# Side-chain swaps in a minibinder against a Frigoribacterium PTS IIB component

A cysteine at the start of a glycine-rich loop marks the target site on the PTS system IIB component (L-Asc family) from Frigoribacterium. The binder was a 90-residue miniprotein. All structures and binding effects described here were computed, and none was tested experimentally.

Target sequence: MKIITVCGMGIGTSVLLKMNAEKALRALDIDADVEAADIGTARGAARTAELVLTSEDLVEELGQVPAKVVVIDNFTNVAEIQQKIQDSIA

Starting binder: SREDIVDVLLERLREFFDEVREAAERNPEYRNPAEMFENAKEFIEQVAGDLGLDDFTLDFDEDEIREIQQLDPEEIQKLFERAIRKALRQ

Computed backbone of the complex, before any changes:
């Protein structure tokens, strides 16, 4: 399973989201590869991904992708990320 | 023990900055040192809270952060290493 994290604010925010997504996946006992991408490369990376985790403000810029797009409101909230991943694959 | 906590925080910090360095190599113009600093601070304080240190905060001298925009990820990581050791020194 491949998941892309996309954030437009900067590398630090993207890494924070990636590491919290990995923590959420461990709590769910899901084996997945998480790749952080900037908005300029996200559409290409999403071609082989099942999920894209992003912020609401980037959904329009990301555009149409074959992956399921999941909006995360608070990147530091591991429980939110965990619940939204769970819901997306249910 | 306090030494175990320091070791965990330093290892988690290293993991964060390893990801930052990898992402920066792919997207050099995505760099924002102040943003990296703020997200690393939030990440480490989150990890400390997970270890039971609920009110843990990192303190930095104004001199250390005044030139933050001129620092590369390794220099920022070293700032955090010193701050972690200082905060947990007894």
């Amino acid at each position: 399973m491949k998941i892309i994290t996309v954030c437009g604010m900067g590398i630090g925010t993207s890494v924070l989201l990636k590491m919290n997504a990995e923590k959420a996946l461990r709590a769910l006992d899901i084996d997945a590869d998480v790749e952080a991408a900037d908005i300029g490369t996200a559409r290409g990376a999403a071609r082989t991904a099942e999920l894209v985790l992003t912020s609401e403000d980037l959904v329009e810029e990301l555009g149409q992708v074959p992956a399921k797009v999941v909006v995360i409101d608070n990147f530091t909230n591991v429980a939110e990320i965990q619940q939204k991943i769970q819901d997306s694959i249910a | 023990s306090r030494e175990d906590i320091v070791d965990v925080l330093l290892e988690r910090l290293r993991e964060f900055f390893d990801e930052v360095r990898e992402a920066a190599e792919r997207n050099p113009e995505y760099r924002n040192p102040a943003e990296m600093f703020e997200n690393a601070k939030e990440f480490i304080e989150q990890v400390a809270g997970d270890l039971g240190l609920d009110d843990f905060t990192l303190d930095f001298d104004e001199d250390e952060i005044r030139e933050i925009q001129q620092l590369d990820p390794e220099e920022i990581q070293k700032l955090f290493e010193r701050a972690i050791r200082k905060a947990l020194r007894q």

In the starting model, binder helices 1 and 2 and their connecting loop lay against the target's C7–G10 loop and the helix that begins at I11. Each design was made from, and compared with, the best one so far, called the reference.

## E35->D

Shortening this acidic residue in binder helix 2 was predicted to strengthen binding. Glutamate had touched target G10 and G12 and hydrogen-bonded to the T13 side chain and the G12 and T13 backbone. Aspartate kept these contacts and added the I11 backbone. The first turn of a helix exposes NH groups, and the shorter carboxylate probably fitted them better. This design became the reference.

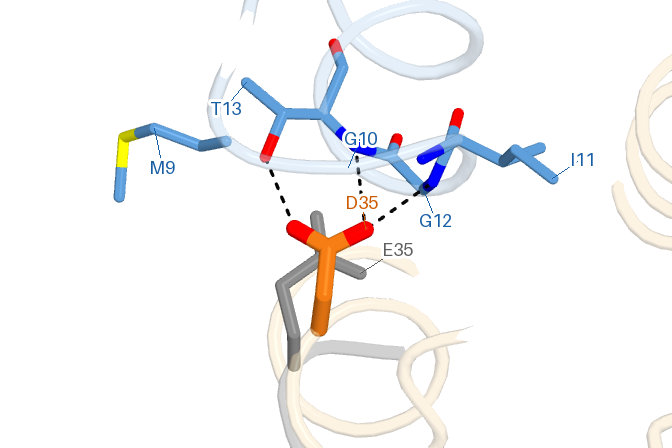
E35->D beside target M9–T13, with the old side chain in gray, the new one in orange and target residues in blue. Only one of the repeated predictions is pictured each time, with dashes for its possible hydrogen bonds; a bond that most other predictions lack is treated as absent in the text.

## A23->N

The swap left the ranking essentially unchanged and was not kept. Alanine in binder helix 1 had rested against target I11, and asparagine did likewise, without gaining a hydrogen bond to the target.

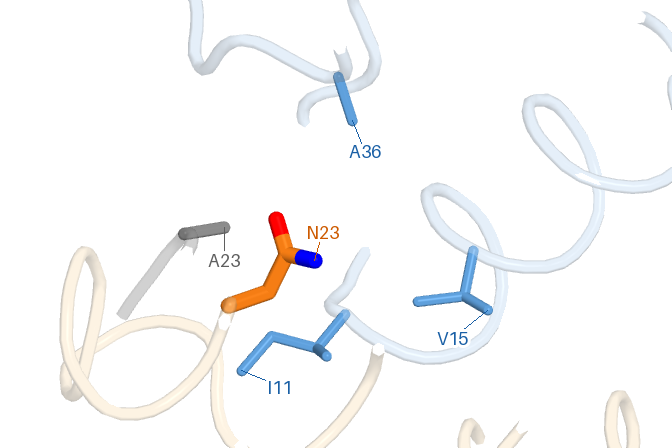
A23->N with target I11, V15 and A36.

## V20->L/A23->G/Y30->R/F43->I

This design ranked far worse and could not be placed reliably on the target. Binder V20, A23 and Y30 had surrounded target I11, while F43 covered L16 and M19. Reshaping both hydrophobic patches may have spoiled the fit, but no single swap could be blamed.

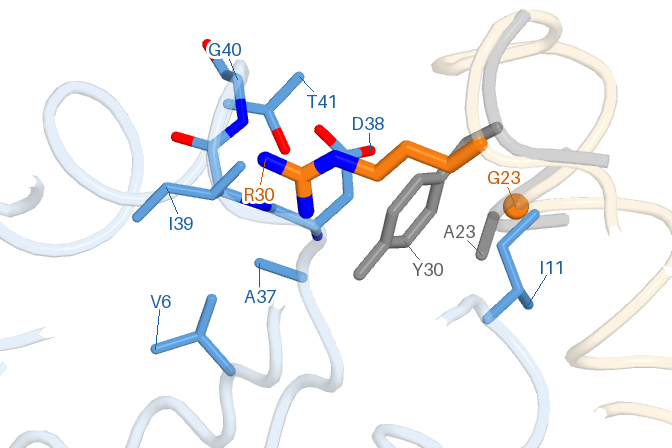
Y30->R and A23->G laid onto the earlier pose, near target I11 and A37–T41.

## E15->K

Predicted binding weakened sharply, and no dependable pose emerged. E15 in binder helix 1 had only grazed target M19, so its contacts did not explain the loss. The charge reversal may have been unfavorable near a target helix carrying K18, K23 and R26.

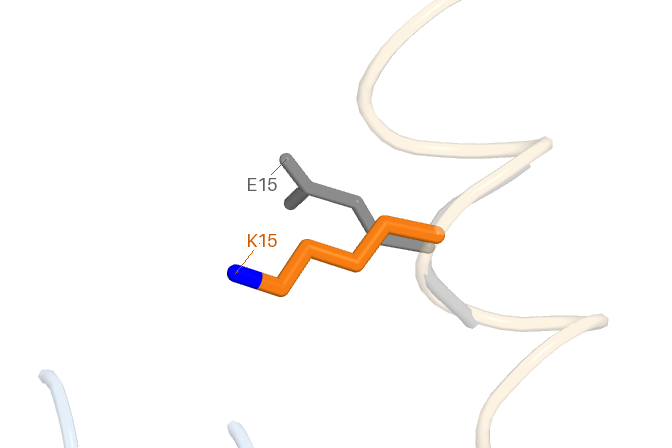
E15->K laid onto the earlier pose, with no target residue near enough to draw.

## Y30->R

On its own, this swap in the binder loop made the modelled interaction much stronger. Tyrosine had leaned on target I11 and D38. Arginine touched G8 and I11, hydrogen-bonded to the backbone of C7 and M9, and made a main-chain bond with I11. Its long reach and hydrogen-bond donors apparently suited the loop's carbonyls, outweighing losses such as the bond from binder R26 to the target A36 backbone. The reference now carried D35 and R30.

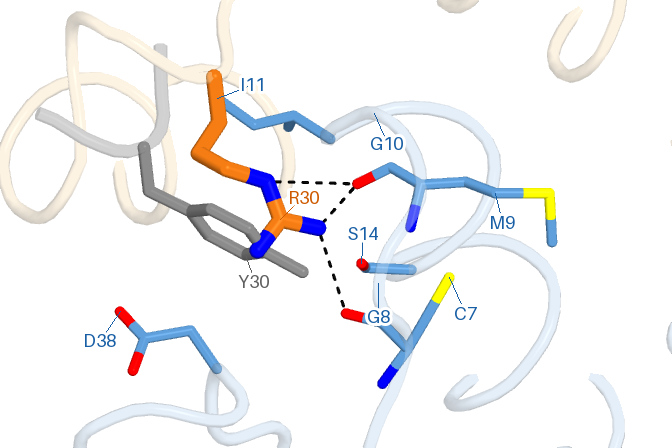
Y30->R with target C7–I11, S14 and D38.

## R12->Y/E19->D/R30->L/D35->I

The ranking fell steeply, with no trustworthy pose. Leucine and isoleucine side chains cannot form the hydrogen bonds that binder R30 and D35 had made to the target backbone, a likely cause. The design also shortened the salt-bridge partner of target K18 and removed a positive charge near target R26, but these effects were not separable.

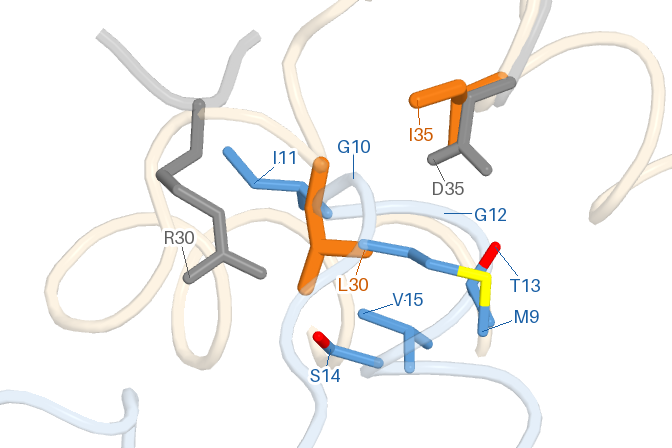
R30->L and D35->I laid onto the earlier pose, beside target M9–V15.

## E19->T/N27->R/M36->D/N39->A

Predicted binding stayed about level, and the reference stood. Binder T19 still touched target V15 but lost the K18 salt bridge, while R27 replaced a hydrogen bond to target D38 with a salt bridge. Binder D36 bonded to the target G12 backbone, and A39 gave up a bond to T13. Gains and losses may have cancelled.

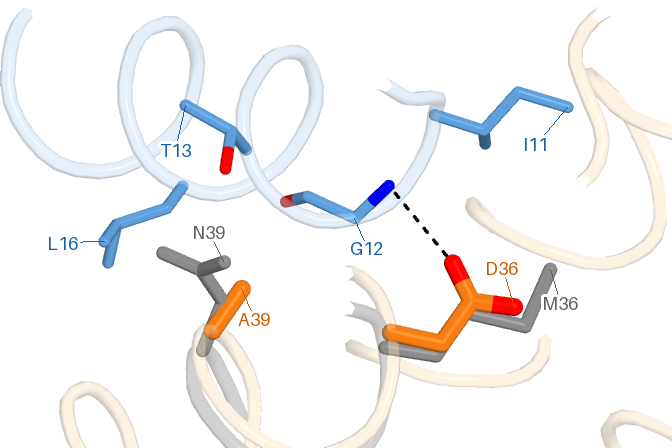
N39->A and M36->D with target I11, G12, T13 and L16.

## D35->Q

Glutamine ranked far below aspartate. It touched target M9 and bonded to the G10 backbone, abandoning the hydrogen bonds to I11, G12 and T13. A longer, neutral side chain seemed poorly matched to the start of the target helix.

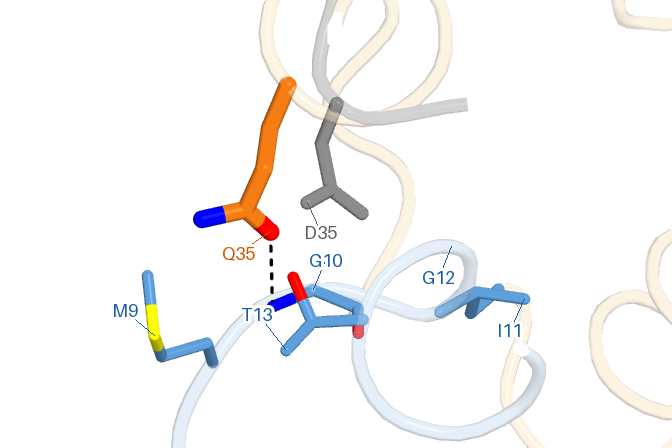
D35->Q with target M9–T13.

## A23->E/R31->A/M36->N/N39->A

Together these swaps were predicted to strengthen binding, and all were carried into the new reference. In binder helix 2, N36 hydrogen-bonded to the target G12 backbone, which methionine had only brushed, and A39 stayed against G12 while losing the T13 bond. Binder E23 kept the contact with target I11, and position 31 remained peripheral. No swap could be credited alone, particularly as a similar pairing at 36 and 39 had appeared earlier in a design that did not improve.

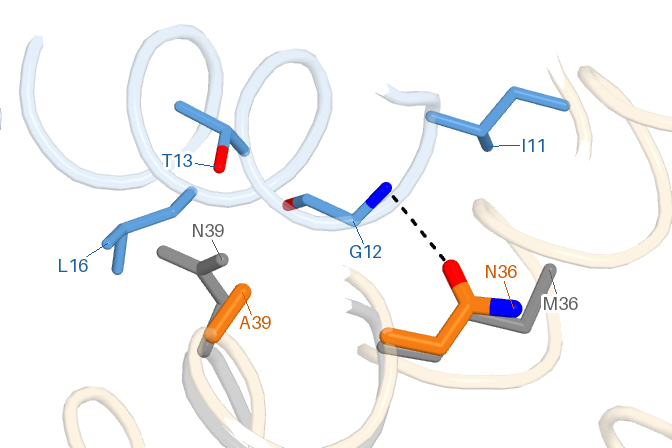
N39->A and M36->N with target I11, G12, T13 and L16.

## E23->D/A31->M/A39->I/D50->N

The modelled interaction became much weaker, leaving the pose uncertain. A branched isoleucine may have crowded target G12 where alanine had fitted, and neutralizing binder D50 removed the charge that paired with target K23. The swaps at 23 and 31, both near target I11, could also have contributed.

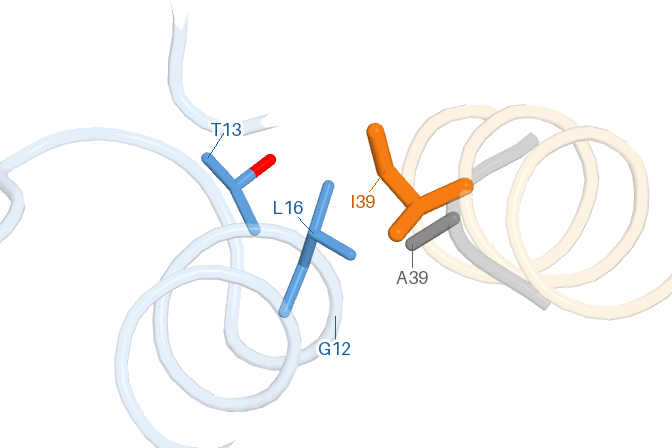
A39->I with target G12, T13 and L16.

## R30->V

Valine ranked far worse, and the binder adopted a different pose. In the reference, arginine had hydrogen-bonded to target S14 and the C7 and M9 backbone. Valine, short and nonpolar, lay against target F75 instead, suggesting that arginine had helped fix the binder's orientation.

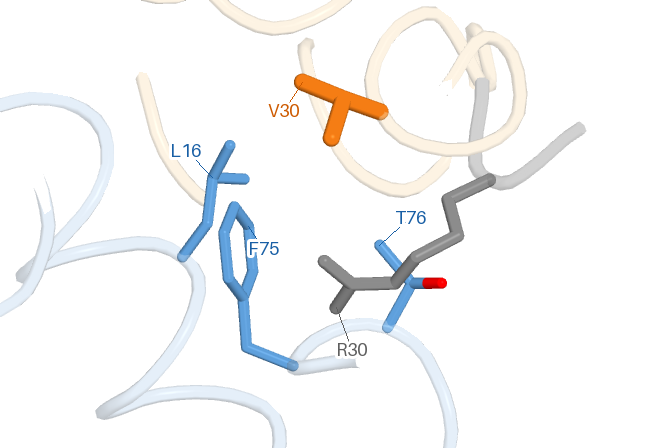
R30->V with the old binder laid onto the new pose, near target L16, F75 and T76.

## N32->D

Adding this charge to the binder loop had little predicted effect and was not retained. Neither asparagine nor aspartate made a lasting contact with the target, which probably explained the tolerance.

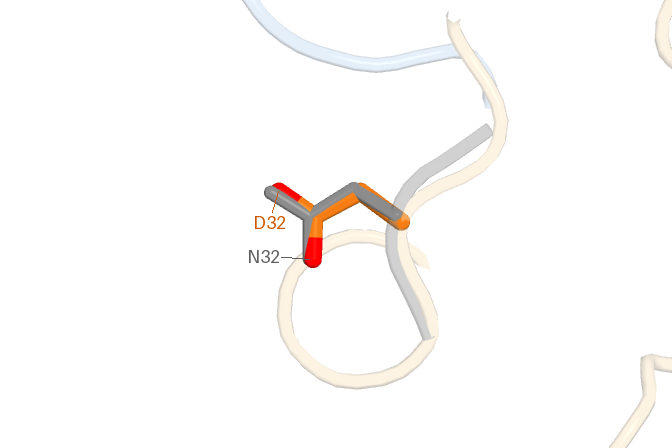
N32->D, with no target residue within drawing range.

## D35->E

Restoring glutamate was predicted to weaken binding greatly. It kept the bond to the target T13 side chain but shifted toward M9 and G10, losing the backbone bonds to I11, G12 and T13. Glutamate had reached part of that backbone in the starting design, so its extra length may have mattered more once neighboring binder residues had changed.

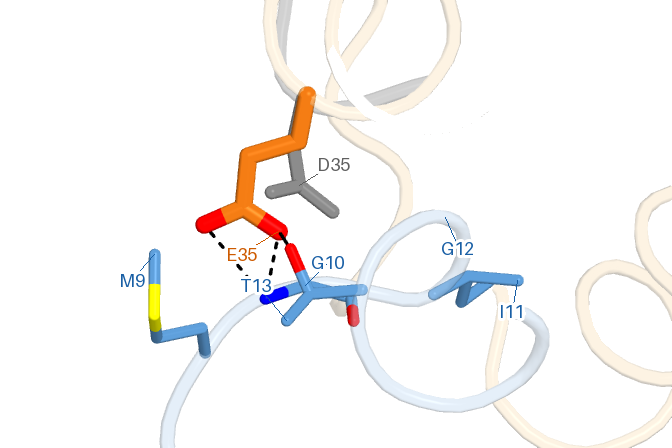
D35->E with target M9–T13.

## N27->S

This design ranked alongside the reference and did not replace it. Asparagine in the binder loop had hydrogen-bonded to target D38, whereas serine only skimmed D38 and I11. That bond appeared dispensable.

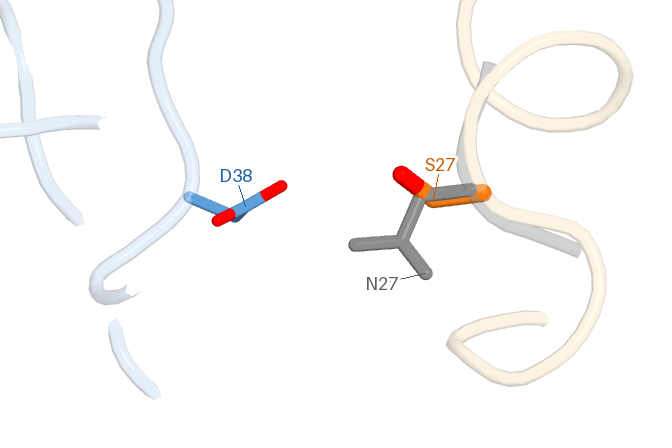
N27->S with target D38.

## D35->H

A large drop in predicted binding followed. Histidine sat against target M9 and G10 and bonded to the M9 backbone, while binder R30 lost its own bond there. The ring made none of aspartate's bonds to I11–T13, probably because it was too bulky and lacked the negative charge.

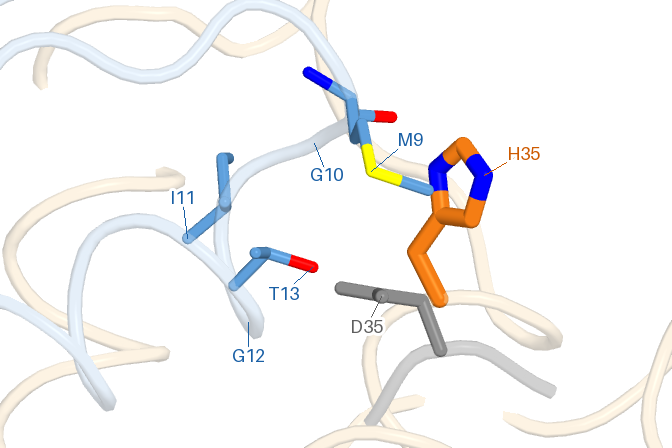
D35->H with target M9–T13.

## E23->W/D35->T/N36->Y/Q46->L

The combination ranked much worse. Binder T35 and Y36 lost the hydrogen bonds at the start of the target helix, and L46 traded a bond to target N20 for contact with L16. Binder W23 still touched target I11, but V20 came away from I11 and V15. Losing aspartate was a plausible cause, given the single swaps at 35, though it was not isolated here.

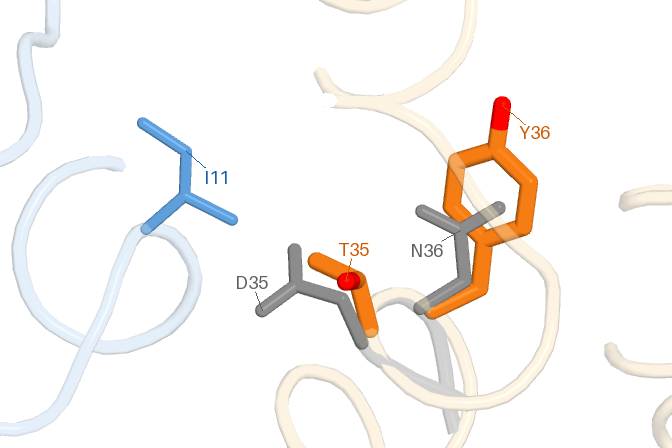
D35->T and N36->Y with the old binder laid onto the new pose, near target I11.

## R30->S

The modelled interaction got weaker with serine, though the loss was smaller than with valine. Serine stayed against target I11 and hydrogen-bonded to D38, but lacked arginine's bonds to C7, M9 and S14. A small polar residue seemed able to hold this spot without reaching into the loop.

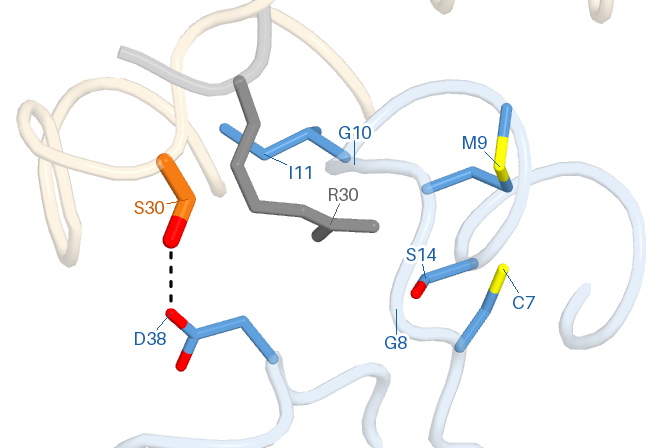
R30->S with target C7–I11, S14 and D38.

## Final design

The best design carried A23->E/Y30->R/R31->A/E35->D/M36->N/N39->A. It ranked far better than the start, and its interface was predicted with confidence.

Final binder: SREDIVDVLLERLREFFDEVREEAERNPERANPADNFEAAKEFIEQVAGDLGLDDFTLDFDEDEIREIQQLDPEEIQKLFERAIRKALRQ

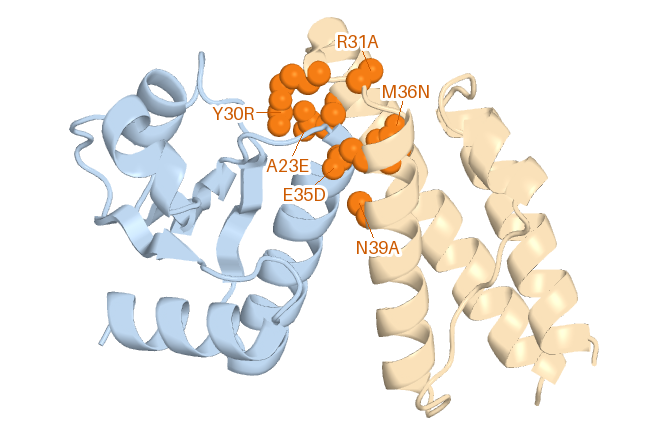
The final complex, with the target in pale blue, the binder in pale orange and side chains that differ from the start as orange spheres.

## What the predictions favor

The clearest preferences were for polar side chains that engage the target's backbone. At binder position 35, the predictions favored a short carboxylate capping target I11–T13, over glutamate, glutamine or histidine. At position 30, they favored arginine reaching target C7, M9 and S14, over tyrosine, serine or valine.

Hydrophobic contacts lay alongside these anchors, with binder V20 on target I11 and V15, and binder F16 and F43 on target L16 and M19. Binder E19 and D50 paired with target K18 and K23, while binder N36 and A39 fitted against target G12. None of these residues was tested alone, so their individual value was less certain. Binder positions 23, 27 and 32 tolerated the single polar swaps tried.

The models argued against extra length or bulk at 35, short or nonpolar side chains at 30, and lysine at 15, even though that position hardly met the target.